# Mutations at the interface of a nanobody with a Polaromonas FmdE family protein

The nanobody covered a patch of its target, an FmdE family protein from Polaromonas, where the end of a helix lay beside strands and a short loop. This surface mixed small nonpolar side chains with charged ones.

Target sequence: MRFKPFTSILALILGISTSVASTAQNLAVNSDRTHDEWIALGEAVHGGFGSHIALGIRIGQDALQRLDAKRREVNVKVTEGKNSPCACVADGIMIATSASPGQKSLVVAPKTEDATYMTMIEVTHKVNGATVSYQVPASSMEPLARMNPGTSPRQRLAMVFGMPAGQLFELTGAR

Starting nanobody: DVQLQASGGGSVQAGGSLRLSCVASQNLDRFVLLGWYRQVPGSQRERVALIHREVITYAGSVEGRFTISRDNAKNSIYLQMNNLKPEDSAVYYCRAVDLGIYWGQGTQVTVSS

All structures were modelled, and every binding outcome was predicted from them rather than measured. Residues were numbered sequentially along each chain, not by an antibody scheme.

Initially, the binder's CDR1 lay against target L67 and the strands, CDR2 met the loop around target N128, and CDR3 reached target Q65 and R66 on the helix. Framework residues Y37 and R47 held target D68. Each variant added one binder mutation to the working design, the best design up to that point.

## H52W

H52 in CDR2 rested against target N128, G129 and A130 and hydrogen-bonded to the A130 backbone. The H52W variant was dropped, as it was predicted to bind worse. It could not be placed reliably; tryptophan was perhaps too bulky to preserve that hydrogen bond.

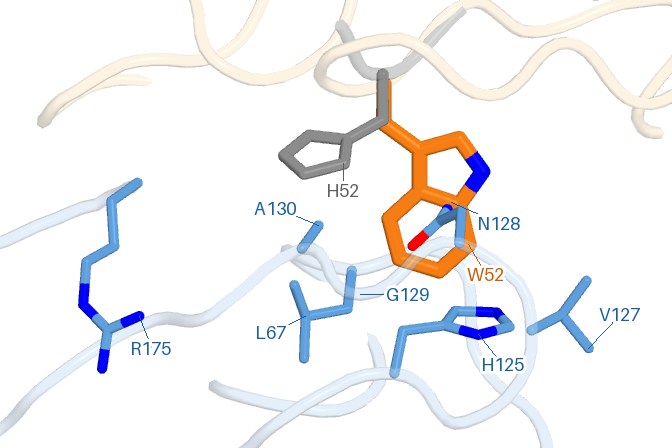
H52W near target N128, G129 and A130, with the old side chain gray, the new one orange and target residues blue. Throughout, dashed lines are the polar contacts of just the one model drawn; the text goes by what most predictions agree on, which may be fewer bonds.

## I101L

I101 in CDR3 contacted target L27 and R66. The net result of I101L was poorer predicted binding, so isoleucine stayed. No dependable pose emerged, but since leucine is equally large and nonpolar, side-chain shape probably mattered.

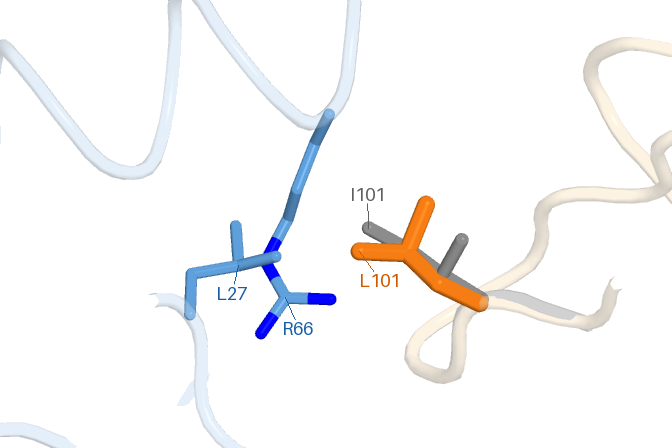
I101L beside target L27 and R66.

## T57I

T57 in CDR2 only grazed target V127. For T57I, the predicted consequence was a large improvement in binding, and this variant became the working design. The pose shifted, and I57 packed against target V127 and N128. Exchanging threonine's hydroxyl for an ethyl group probably gave the target valine a better nonpolar partner.

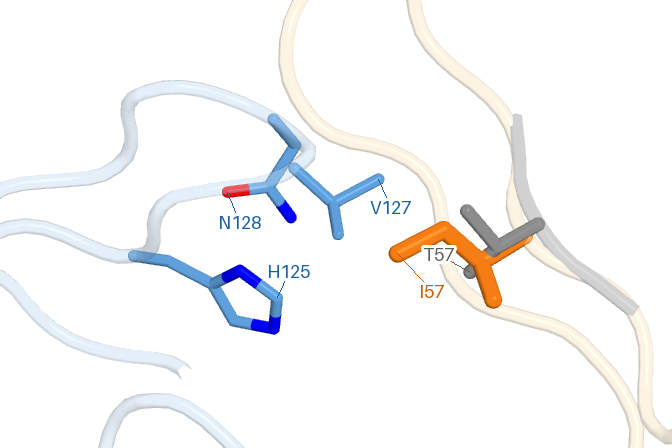
T57I with target H125, V127 and N128.

## V97W

V97 in CDR3 made marginal contact with target R66. After V97W, the modelled interface was plausibly far less stable, and the T57I design was retained. The variant's placement was uncertain; there may have been no room for an indole ring beside the helix.

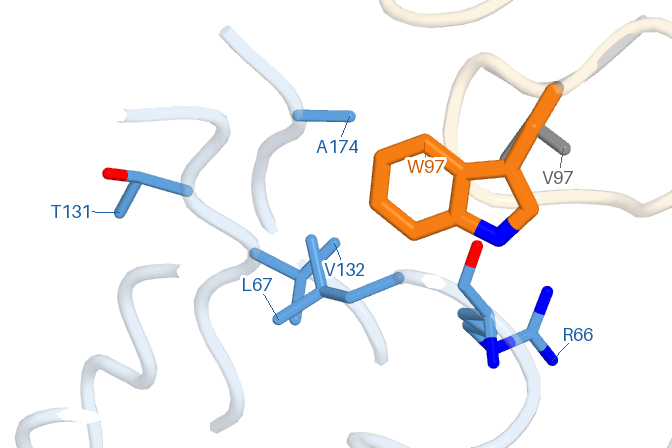
V97W near target R66, L67 and V132.

## L33A

L33 in CDR1 sat against target L67 and A130. Where L33A was made, predicted affinity fell sharply, so leucine was kept. No reliable complex was obtained, and the short alanine likely left a gap between nonpolar surfaces.

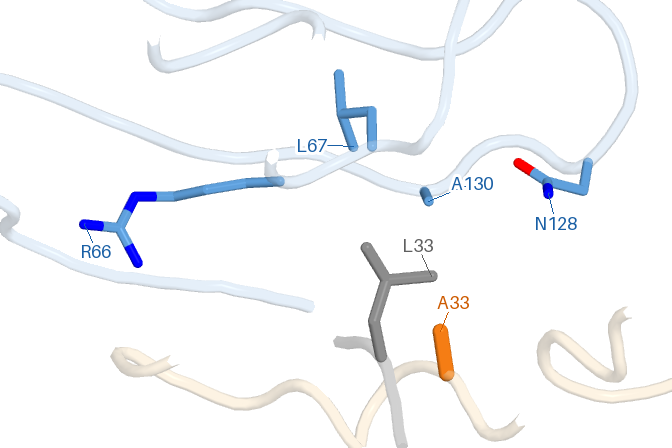
L33A with target L67 and A130.

## I57F

I57 in CDR2 lay against target V127 and N128. The I57F variant was discarded, with far worse predicted binding. Its binding mode was unresolved, but a rigid aromatic ring may have fitted the loop less well than a compact branched chain.

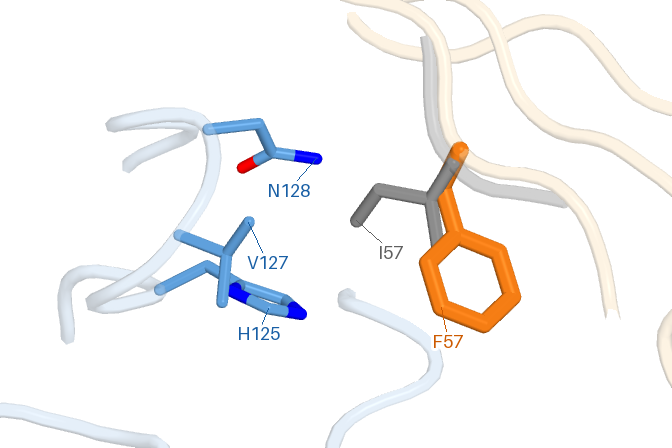
I57F near target H125, V127 and N128.

## D98I

D98 in CDR3 brushed target A174. On balance, D98I gave much poorer computed binding and was rejected. It yielded no trustworthy pose, and the aspartate's slight contact did not explain so large a loss.

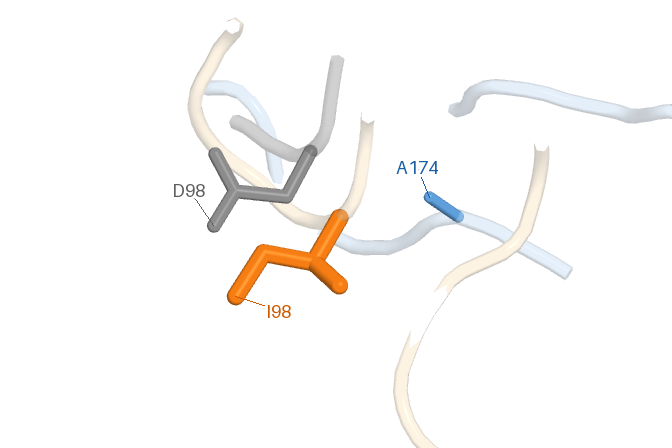
D98I beside target A174.

## I101K

In the working design, I101 of CDR3 leaned on target R66. The predicted consequence of I101K was much weaker binding, and isoleucine remained. The pose was uncertain. Lysine lacked the branched shape that already seemed to matter, and it may also have been repelled by the arginine.

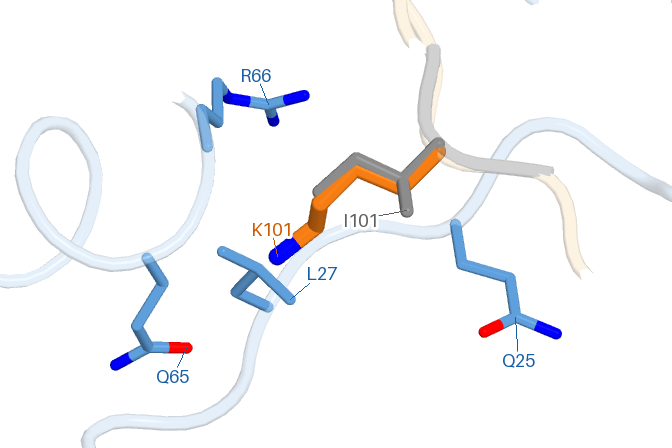
I101K near target L27, Q65 and R66.

## V32A

V32 in CDR1 touched A174 and R175 on the target's terminal strand. After V32A, the modelled interface was plausibly about as stable as before, and the working design kept valine. Alanine reached the same residues in a shifted pose, suggesting that valine's methyl groups added little.

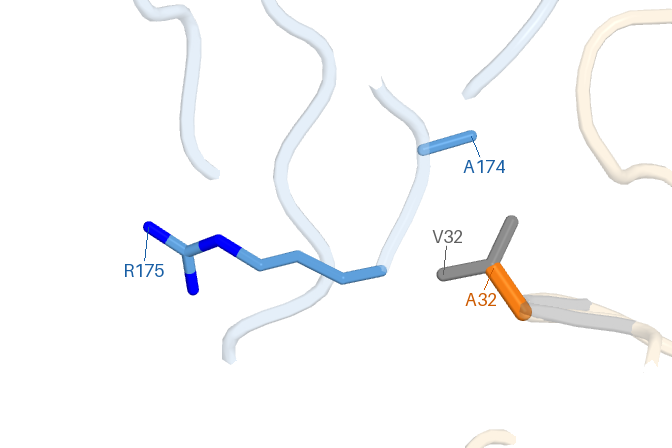
V32A with target A174 and R175.

## L33E

L33E placed an acidic side chain where the CDR1 leucine met target L67 and A130. With this mutation, expected affinity dropped steeply, and it was not adopted. No convincing pose was found; burying a carboxylate against nonpolar residues was probably costly.

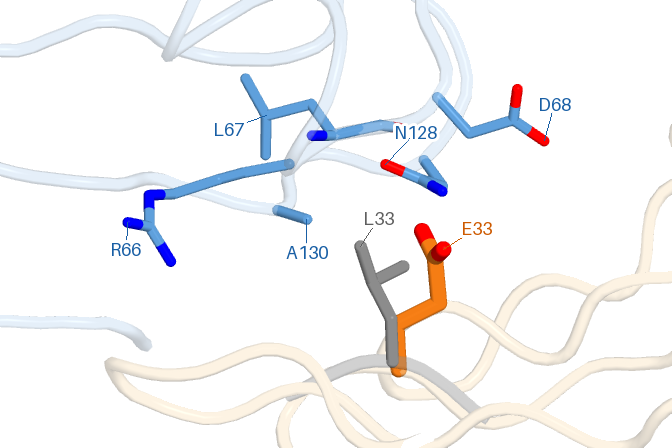
L33E near target L67, D68 and A130.

## L50N

L50 in CDR2 lightly touched target L67, D68 and N128. The L50N variant was predicted to bind better and became the working design, with T57I carried along. N50 hydrogen-bonded to target D68, while the pose shifted and binder L33 lost its contact with target A130. An amide likely suited the charged aspartate better than a loosely packed leucine had.

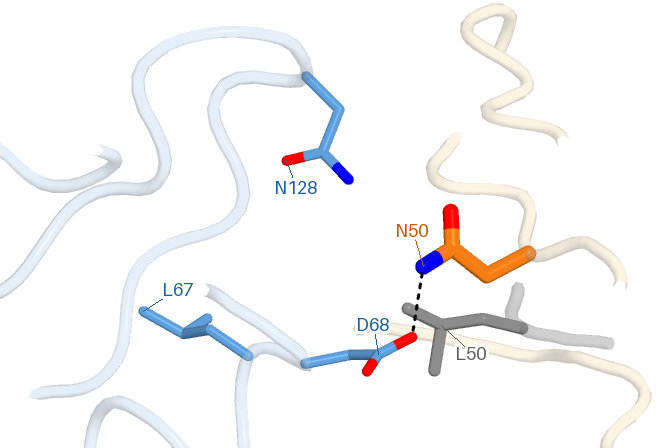
L50N with target L67, D68 and N128.

## I101P

I101 in CDR3 still rested on target R66. The verdict on I101P was far poorer predicted binding, so it was set aside. The complex could not be modelled with confidence. Proline probably sacrificed isoleucine's fit and may also have distorted the backbone.

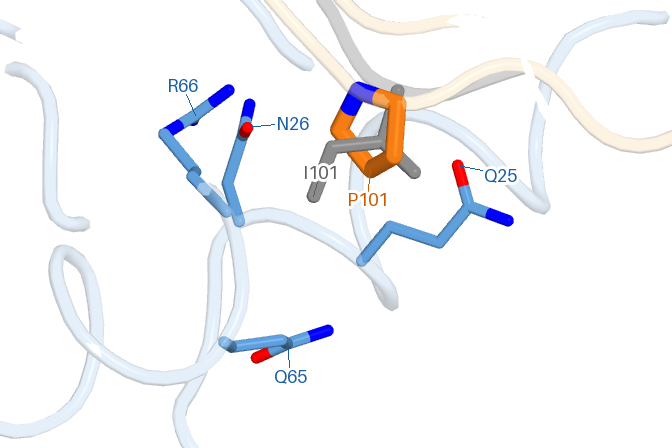
I101P near target N26, Q65 and R66.

## I57F in the L50N background

With N50 present, binder I57 continued to contact target V127 and N128. Here the computed consequence of I57F was weaker binding, and isoleucine stayed. F57 made no persistent contact with the target, consistent with a ring that could not settle against the loop.

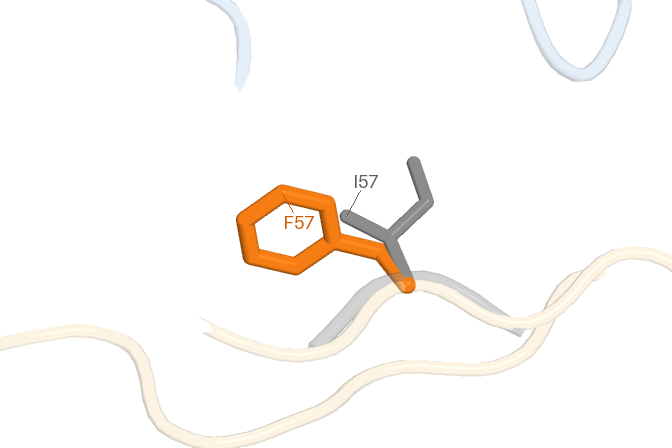
I57F, with the earlier binder laid onto the variant's pose.

## L99A

L99 in CDR3 covered L171 and G173 on the target's terminal strand. After L99A, the modelled interface was plausibly less stable, so leucine was retained. A99 formed a backbone hydrogen bond to target R66, but the strand contacts disappeared, as did that between binder I57 and target N128. The bond apparently did not repay the lost packing.

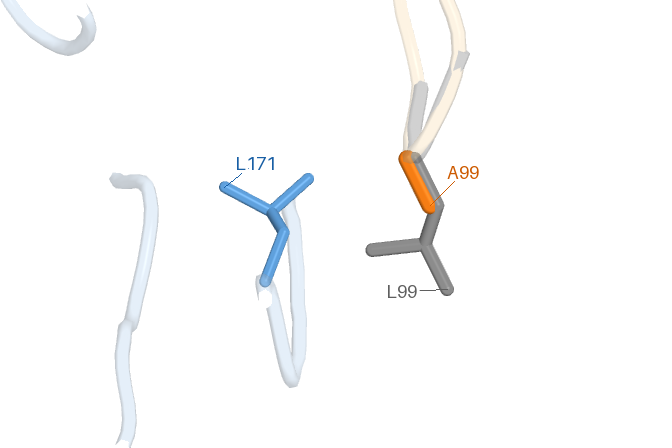
L99A beside target L171.

## R95N

R95 in CDR3 hydrogen-bonded to the backbone of target Q65. Where R95N was made, predicted affinity was roughly preserved, and the working design kept arginine. N95 had no lasting target contact, but the pose moved and binder V97 came to rest on target R66, which may have offset the lost bond.

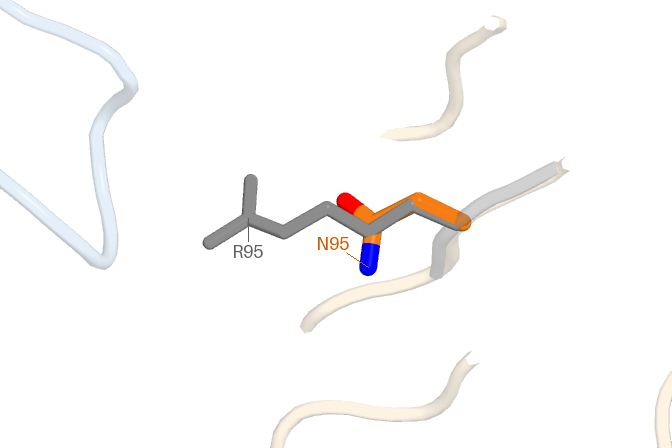
R95N, with the earlier binder laid onto the variant's pose.

## L33F

L33 in CDR1 now packed only against target L67. The L33F variant was dropped, being predicted to bind far worse. Its placement was unreliable. Together with the alanine and glutamate results, this suggested a site suited to a nonpolar side chain of leucine's size and shape.

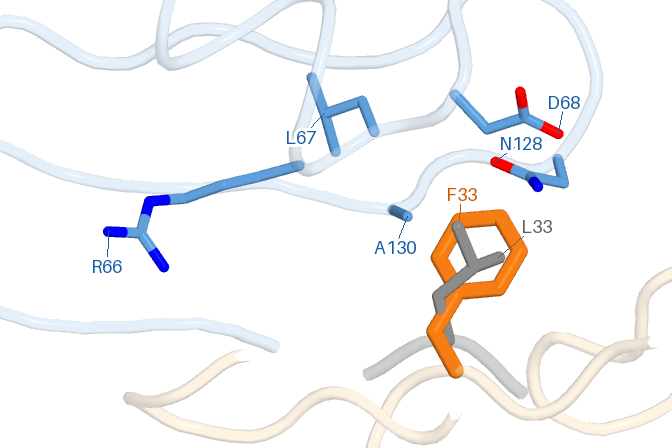
L33F near target L67, N128 and A130.

## V32M

V32 in CDR1 contacted target A130, A174 and R175. The net result of V32M was improved predicted binding, and it joined the working design. M32 kept those contacts and also reached target L67 and V132. Whereas shortening this side chain had changed little, the longer, flexible methionine probably filled nonpolar space between helix and strands.

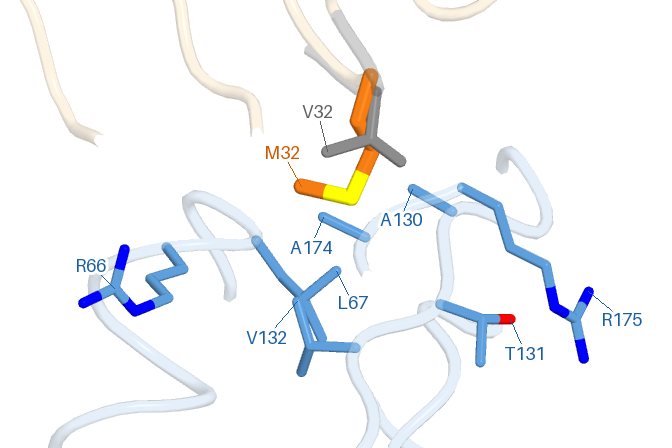
V32M with target L67, A130, V132, A174 and R175.

## The resulting design

The best design overall combined T57I, L50N and V32M. Its interface was modelled with confidence, and it was predicted to bind far better than the starting nanobody.

Final nanobody: DVQLQASGGGSVQAGGSLRLSCVASQNLDRFMLLGWYRQVPGSQRERVANIHREVIIYAGSVEGRFTISRDNAKNSIYLQMNNLKPEDSAVYYCRAVDLGIYWGQGTQVTVSS

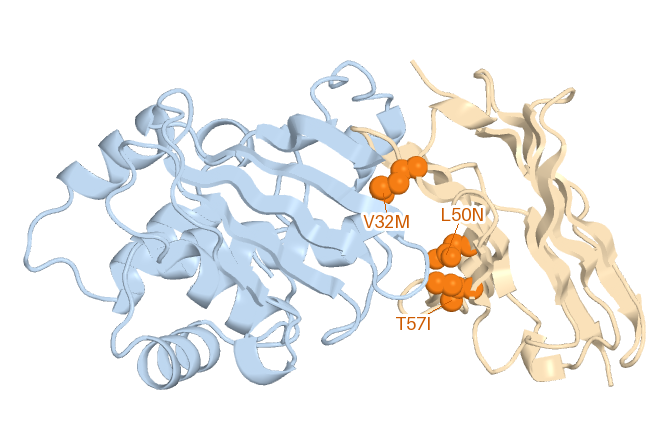
The final complex, with the target pale blue, the binder pale orange and the mutated side chains as orange spheres.

The predictions favored closely fitted, nonaromatic hydrophobic side chains on the binder: a long M32 between the target's helix and strands, L33 on target L67, I57 on target V127 and N128, L99 on target L171 and G173, and I101 on target R66. Around target D68 they favored polar partners, with binder N50 joining the Y37 hydrogen bond and the R47 salt bridge, although those two framework residues were never varied.

Binder H52 and D98 were each preferred to the one replacement tried, whereas R95 tolerated asparagine. The predictions disfavored bulky aromatic replacements at binder positions 33, 52, 57 and 97, charge at 33 and 101, truncation at 33 and 99, and even a change of nonpolar shape at 101.